# Designing a minibinder against an ABM domain-containing protein

The target is an ABM domain-containing protein from Sphingomonadales.

Target sequence: MAKIVISAQIDLDPAQREEALKKGKVHIDAALAQPGCIAYDWSADGNDPARVNVFEEWESEEALAAHFAGQAYAGMRDHIGTFGLTNAVSRKYRVDAEGPVYNAEGVATEAFD

Starting binder sequence: SKYTPQELIEQLQRFLEGFDEELRELREDGLGMDPEERRAAIEQTEADRQRAVELIEKFEAQQ

Backbone model:
């Protein structure tokens, strides 16, 4: 089964972003506990005070589908919607290859070996 | 893989239990809510519950 990676950008009221993330931790922890969740990272952007960057990694489409059907997803969606949400853009990627950025010599490479 | 298909189905079944509890709370204990907010929350939770039901059926059919 192919892994799924998600990259998303969310804009919230800048005055409320810190509280939104702090109170969202219960939903983040719930998502991380779901079968097949590899990563579920919600981070304040260092440059744009409104922006939250989201990175997710799931072992399969089935694991991601189960996430979308659960309370962690539904709860975070409803939670974030109360903090001045003005924009939400997301993309998902089906992974056909993965590998380290640095090879055995410690040199960055774009090649997948 | 770190999980089995049956583990996903069992997780979804627990999600249904959670949604059923949320619906009971909204229907029985929502007296302090604005009526429009309560109605919208019930509708959203019913939709969320239905999504889990359909996914259980899909995964069970794939086994």
């Amino acid at each position: 089964m192919a892994k799924i990676v998600i990259s998303a950008q969310i804009d919230l009221d800048p005055a409320q972003r810190e509280e939104a993330l702090k109170k969202g931790k219960v939903h983040i922890d719930a998502a991380l506990a779901q079968p097949g969740c590899i990563a579920y990272d919600w981070s304040a952007d260092g440059n744009d005070p409104a922006r939250v960057n989201v990175f997710e990694e799931w072992e399969s489409e089935e694991a991601l589908a189960a996430h979308f059907a659960g309370q962690a997803y539904a709860g975070m969606r409803d939670h974030i919607g109360t903090f001045g949400l003005t924009n939400a853009v997301s993309r998902k990627y089906r992974v056909d290859a993965e590998g380290p950025v640095y090879n055995a010599e410690g040199v960055a490479t774009e090649a997948f070996d | 893989s770190k999980y089995t298909p049956q583990e996903l189905i069992e997780q979804l079944q627990r999600f249904l239990e959670g949604f059923d509890e949320e619906l009971r709370e909204l229907r029985e204990d929502g007296l302090g809510m604005d009526p429009e907010e309560r109605r919208a929350a019930i509708e959203q939770t019913e939709a969320d519950r239905q999504r889990a039901v359909e996914l259980i059926e899909k995964f069970e059919a794939q086994q």

Every structure here, like every gain or loss in binding, is computed rather than measured.

## The binder's two helices and N-terminal loop

Problem 1. What do D48S, R51L and F59H, all in binder helix 2, do together?

Solution. The modelled interaction gets much weaker. In the starting binder, D48 forms a salt bridge with target R77, R51 rests on target F68 and A69, and F59 lies against target E62. Serine cannot keep that salt bridge, but the variant has no reliable placement, so its contacts are unknown. The starting design remains the incumbent, the best so far, and only a better-ranked variant replaces it.

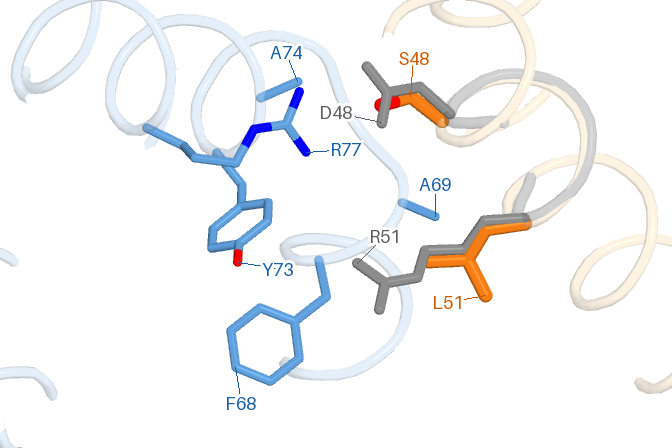
R51L and D48S overlaid on the earlier pose near target F68, A69 and R77, with old side chains gray, new ones orange and target residues blue. Dashes in these pictures mark polar contacts in a single prediction; the description keeps to bonds found in a majority of the models.

Problem 2. How does the binder fare with F15Y in helix 1 plus Q44F and D48I in helix 2?

Solution. It ranks worse. Binder F15 touches target Q34, A69, G70 and Q71, and its backbone hydrogen-bonds to Q71. Binder Q44 and D48 both meet target R77, whose charge may be poorly served by hydrophobic replacements. The new contacts are uncertain.

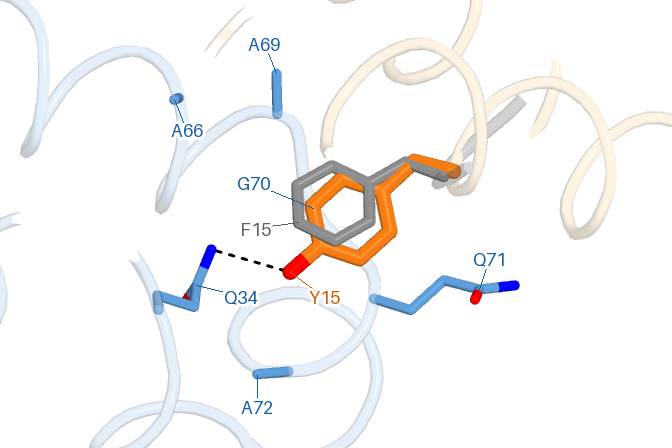
F15Y beside target Q34, A69, G70 and Q71.

Problem 3. What follows from K2Y in the binder's N-terminal loop, L8F in helix 1 and A41L in helix 2?

Solution. They are predicted to weaken binding greatly. The backbone of binder K2 hydrogen-bonds to target E59, while binder A41 has no consistent partner. Binder L8 nestles among target P35, E62 and A63, where a phenyl ring may fit badly, although no dependable complex emerges to confirm it.

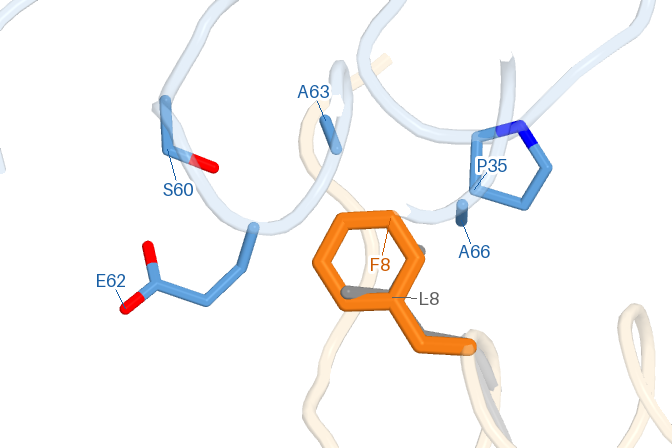
L8F overlaid on the earlier pose near target P35, E62 and A63.

Problem 4. How do the binder substitutions F15I, F19I and R51G rank?

Solution. Far worse, with no clear docking arrangement. In the incumbent, F15 and F19 together cover target G70 and Q71. Isoleucines replace both flat rings with branched chains, while glycine removes the side chain lying on target F68 and A69 and may loosen helix 2.

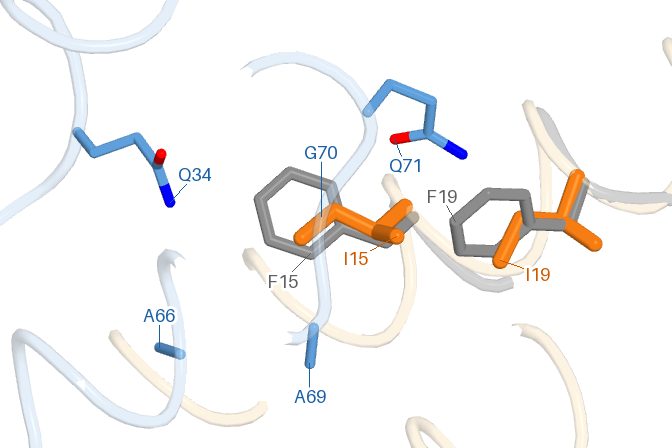
F15I and F19I overlaid on the earlier pose near target G70 and Q71.

Problem 5. What happens when binder helix 2 takes Q44E and R51V?

Solution. Predicted binding falls sharply. Glutamate could in principle pair with target R77, which binder Q44 touches, but the model cannot place the variant with confidence. Valine, like leucine and glycine before it, may lack the reach that brings binder R51 to target F68 and A69.

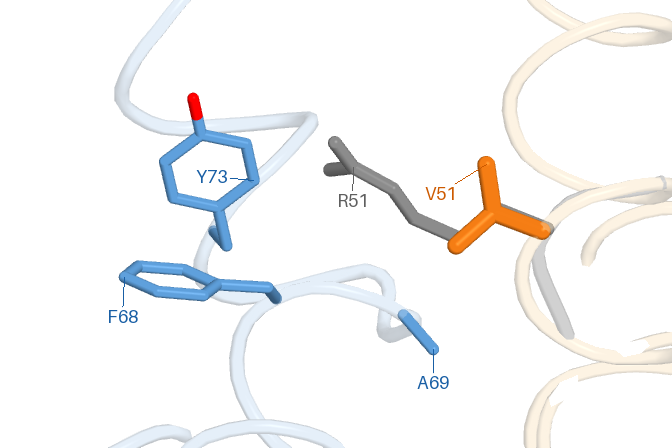
R51V overlaid on the earlier pose near target F68, A69 and Y73.

Problem 6. What is the effect of E22A in binder helix 1 with L55P in helix 2?

Solution. The pair is predicted to impair binding severely. Binder E22 only grazes target Q71, whereas binder L55 sits on target A65 and A66, a natural hydrophobic match. The new arrangement is unresolved, but proline lacks a backbone hydrogen-bond donor and probably distorts the helix.

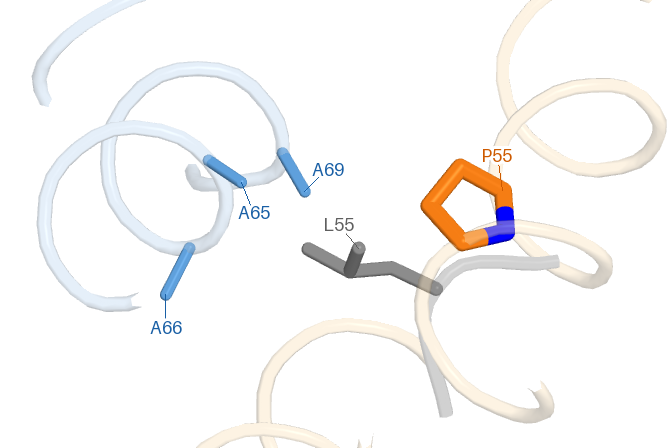
L55P overlaid on the earlier pose near target A65, A66 and A69.

Problem 7. Where does a binder carrying K2Y, F15K and F59Y rank?

Solution. It ranks far below the incumbent and finds no convincing position. The substitutions alter the residues meeting target E59, the patch around target Q71, and target E62, respectively. With changes so widely spread, none can be singled out.

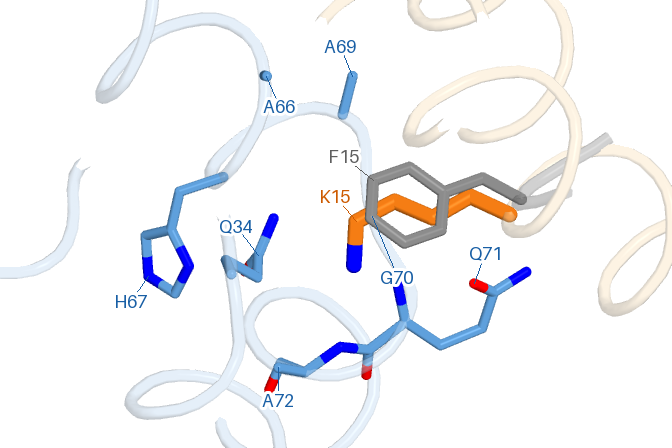
F15K overlaid on the earlier pose near target Q34, G70 and Q71.

## In and around the binder's contact face

Problem 8. What do R14Q and L16V in binder helix 1 do?

Solution. The modelled interaction gets stronger, and both substitutions enter the incumbent. Neither position makes a lasting target contact before or after, so direct contacts do not explain the gain. Removing a charge and shortening a hydrophobic side chain on either side of binder F15 may act indirectly.

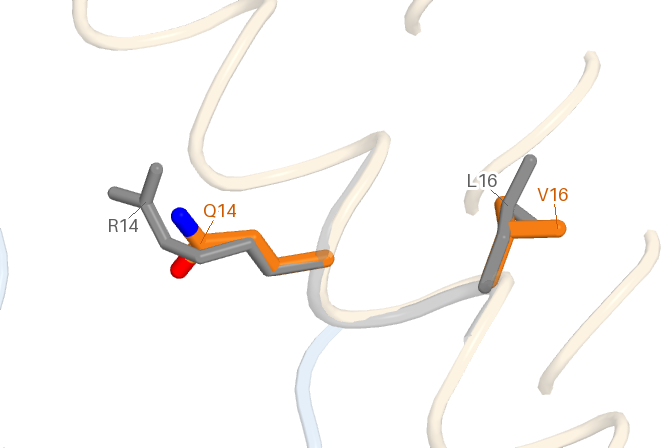
R14Q and L16V, with no target residue near enough to be drawn.

Problem 9. How does the new incumbent respond to L12W, F15T and D48Y?

Solution. Its modelled interaction becomes much weaker, and the bound geometry is uncertain. Binder L12 rests on target A66, where tryptophan may be too bulky. The round also removes the ring lying on target G70 and Q71 and the charge that pairs with target R77.

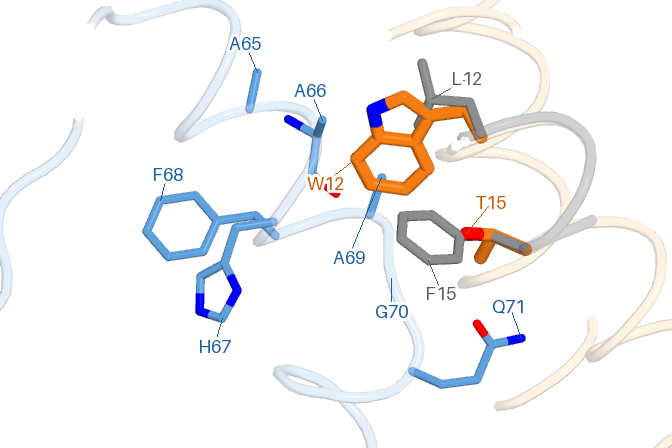
F15T and L12W overlaid on the earlier pose near target A66, G70 and Q71.

Problem 10. What comes of K2E and L8V near the binder's N-terminus?

Solution. They are predicted to weaken binding substantially. Binder K2 bonds to target E59 through its backbone, which glutamate could also do, though it would bring a like charge nearby. Valine may be too short to span target P35 and E62 as binder L8 does. Both ideas are tentative, since the variant's placement is unreliable.

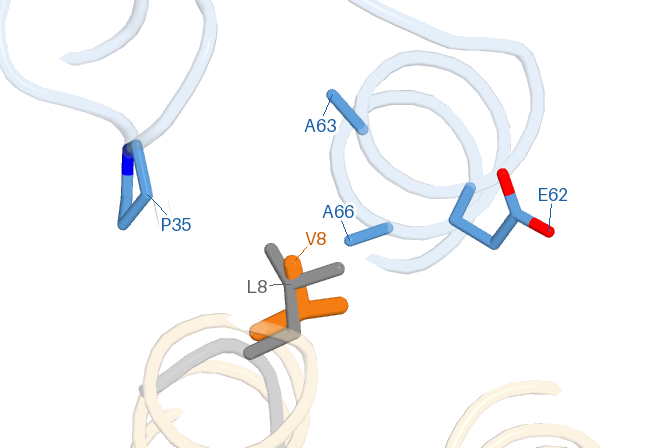
L8V beside target P35, E62, A63 and A66.

Problem 11. How do D48S and L55F in binder helix 2 fare?

Solution. The variant ranks far worse and yields no trustworthy complex. Serine again gives up the salt bridge to target R77. Phenylalanine keeps binder position 55 hydrophobic, but its rigid ring may suit target A65 and A66 less well than leucine does.

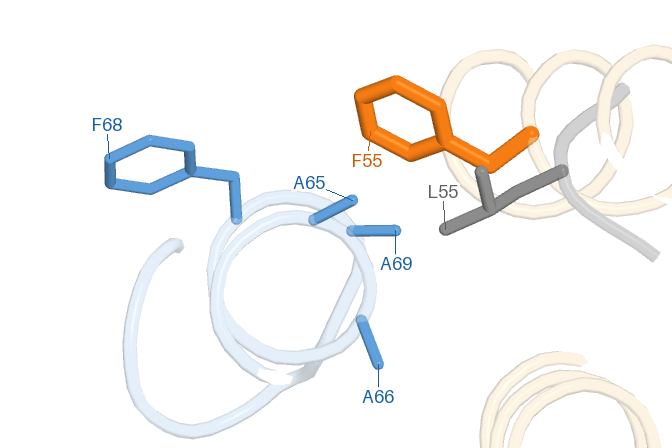
L55F beside target A65, A66, F68 and A69.

Problem 12. What is predicted for the binder substitutions Q11M, F19Y and D48E?

Solution. A large loss of binding is predicted. In the incumbent, Q11 lies on target P35, F19 covers target G70 and Q71, and D48 pairs with target R77. The new contacts cannot be assigned, but keeping a ring at position 19 and an acid at 48 is evidently not enough in this combination.

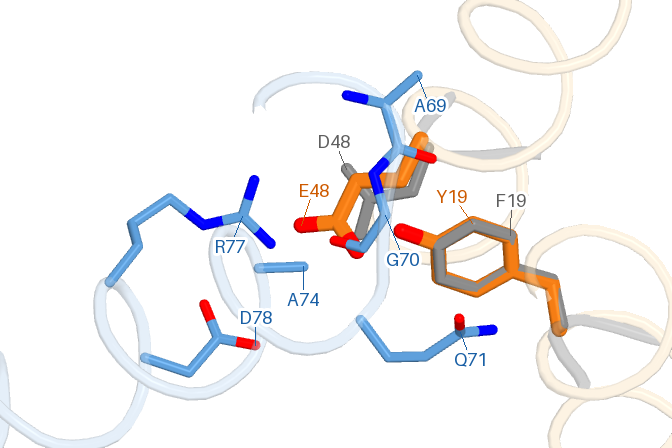
F19Y and D48E overlaid on the earlier pose near target G70, Q71, R77 and D78.

Problem 13. What happens with Y3W in the binder's loop, G18H in helix 1 and R51L in helix 2?

Solution. The modelled interaction weakens greatly, leaving no well-defined docking. Binder Y3 touches target M1, P35, G36, E59 and A63 and hydrogen-bonds to S60, a fit that the larger tryptophan, lacking a hydroxyl, may not reproduce. Histidine adds bulk where binder G18 just brushes target Q71, and leucine again shortens the side chain facing target F68 and A69.

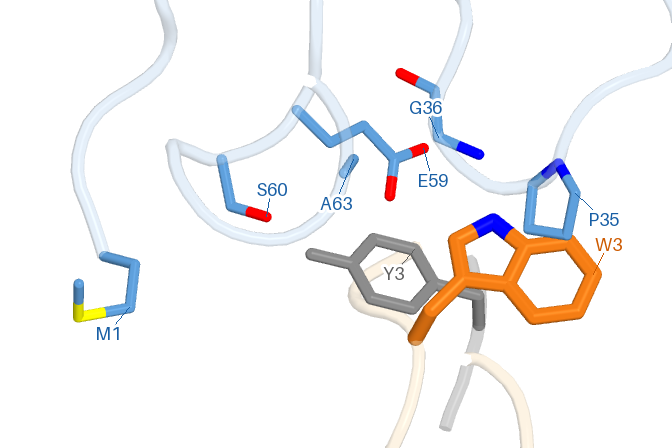
Y3W beside target M1, P35, G36, E59, S60 and A63.

## The target's surface from E59 to Q71 and its P35 loop

Problem 14. What do F15D in binder helix 1 and A52V and F59Y in helix 2 do together?

Solution. They are predicted to improve binding, and all three join the incumbent. Binder D15 still lies against target G70 and Q71, but now hydrogen-bonds to the backbone of Q71, whereas F15 bonds through its own backbone. Aspartate often accepts such bonds near the start of a helix, which is where target Q71 sits.

Binder V52 rests on target A69, which alanine hardly reaches, and binder Y59 adds a hydrogen bond to the backbone of target E62. Elsewhere, binder L8 trades target P35 for A66, and binder R51 loses target F68. No substitution can be credited alone.

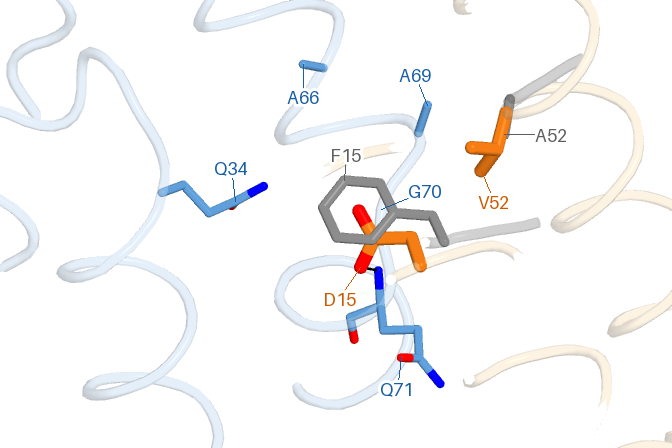
F15D and A52V beside target A69, G70 and Q71.

Problem 15. How does this incumbent fare with K2Y, Q44D and Y59G?

Solution. It ranks much worse, with no settled position on the target. Binder K2 lies against target E59, and binder Q44 only skims target R77. Glycine at binder position 59 removes both the ring and its hydrogen bond to target E62 and favors helices poorly, so it plausibly contributes.

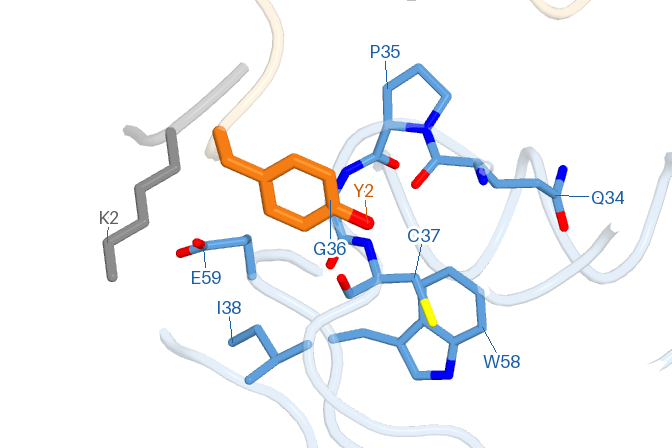
K2Y overlaid on the earlier pose near target P35, G36, W58 and E59.

Problem 16. What results from E7D in binder helix 1 with V52A and Y59F in helix 2?

Solution. The modelled interaction gets much stronger, and this variant becomes the incumbent. Binder D7 settles against target P35, which E7 scarcely meets. The other two substitutions restore starting residues: binder A52 only brushes target A69, and binder F59 stays on target E62 without the hydrogen bond.

Binder L8 moves back from target A66 to P35, binder L12 gains target A69, and binder D48 comes near the like charge of target D78. Better seating on P35 may help, though this round does not isolate it. The added contacts of binder V52 and Y59 are evidently dispensable here.

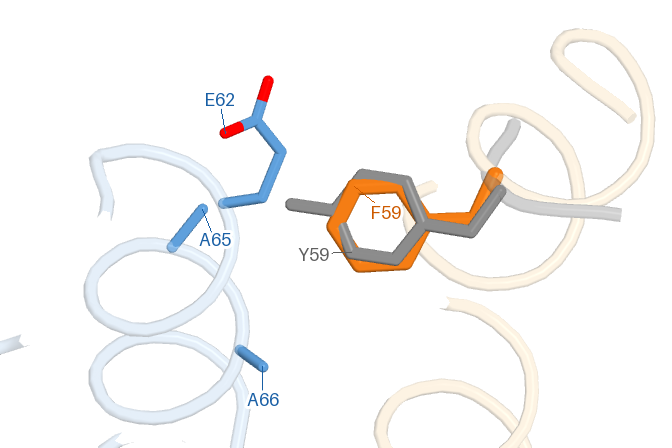
Y59F beside target E62, A65 and A66.

Problem 17. What is the effect of Y3E, F19H and F59L on the binder?

Solution. They are predicted to impair binding heavily, and the new contacts are unclear. Glutamate replaces the ring lying across target P35 and G36 and may be repelled by target E59. Histidine is more polar than binder F19, which now covers target G70, Q71 and A74, and leucine offers target E62 less surface.

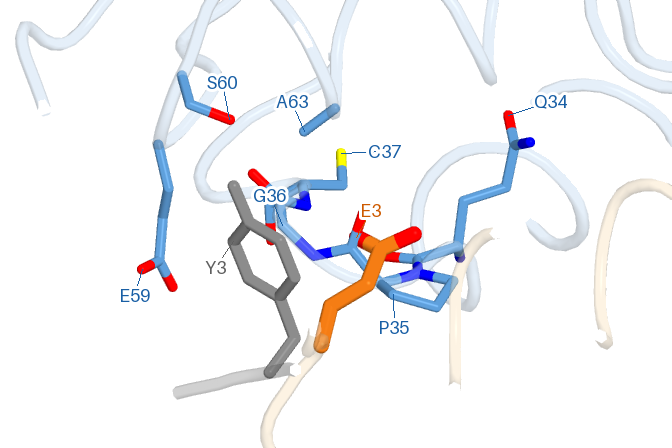
Y3E overlaid on the earlier pose near target P35, G36, E59 and S60.

Problem 18. How do L8E, D15S and E22R, all in binder helix 1, rank?

Solution. They rank far worse. Binder E8 keeps target P35 but loses E62 and A63, perhaps because the two glutamates repel. Binder R22 has no steady partner, so the hydrogen bond from E22 to target Q71 disappears. Binder S15 preserves the contacts of D15, including the bond to the target backbone, which suggests that the cost lies mainly in the other two substitutions.

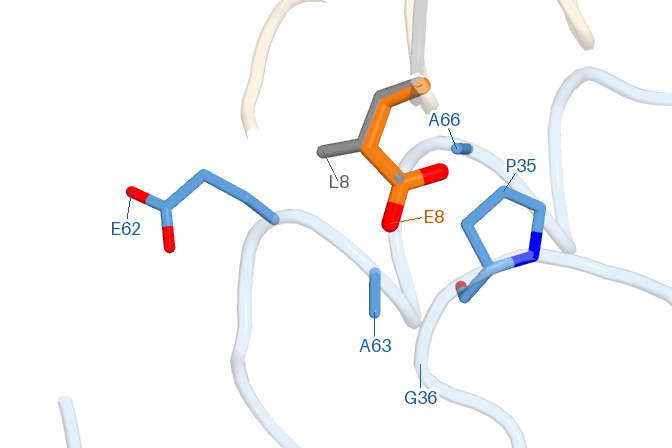
L8E beside target P35, E62 and A63.

Problem 19. What happens when the binder takes D15Q and A52I?

Solution. Predicted binding is much weaker, and the incumbent stays. Glutamine may be too long to bond to the backbone of target Q71 as aspartate does, and isoleucine may crowd target A69, which alanine lightly touches and valine already reaches. The variant's placement is too uncertain to check either idea.

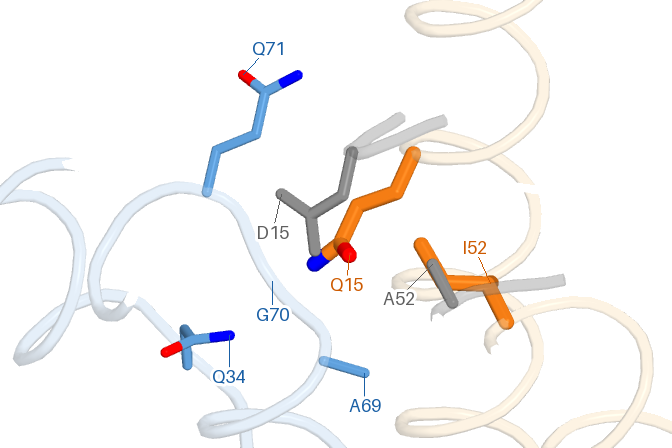
D15Q and A52I beside target Q34, A69, G70 and Q71.

## The whole interface

The best design comes from round 16. It carries E7D, R14Q, F15D and L16V and ranks far better than the start, with a confidently predicted interface.

Final binder sequence: SKYTPQDLIEQLQQDVEGFDEELRELREDGLGMDPEERRAAIEQTEADRQRAVELIEKFEAQQ

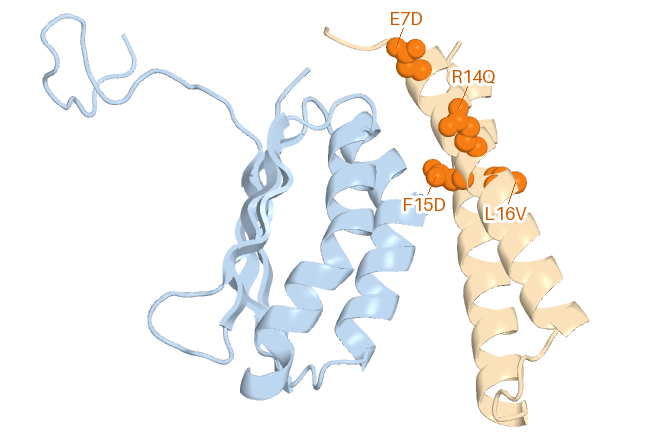
The final complex, with the target pale blue, the binder pale orange and the side chains that differ from the start as orange spheres.

Around target P35 and E59 to A63, the predictions favor a binder with tyrosine at position 3 for packing and hydrogen bonding, leucine at 8, and aspartate at 7 alongside glutamine at 11. At target G70 and Q71, they favor a short hydrogen-bond acceptor, aspartate, at binder position 15, supported by F19 and E22. Along the target helix from E62 to A69, the preferred binder offers leucines at 12 and 55, a long arginine at 51, a small alanine at 52 and phenylalanine at 59. Binder Q44 and D48 give target R77 a polar neighbor and a salt bridge.

The predictions disfavor acids at binder positions 3 and 8, resizing the contact leucines, shortening R51, replacing D48, and putting proline or glycine at helical contact sites. Because every round changes several residues, these preferences are inferred from combinations, and no single substitution's effect is established.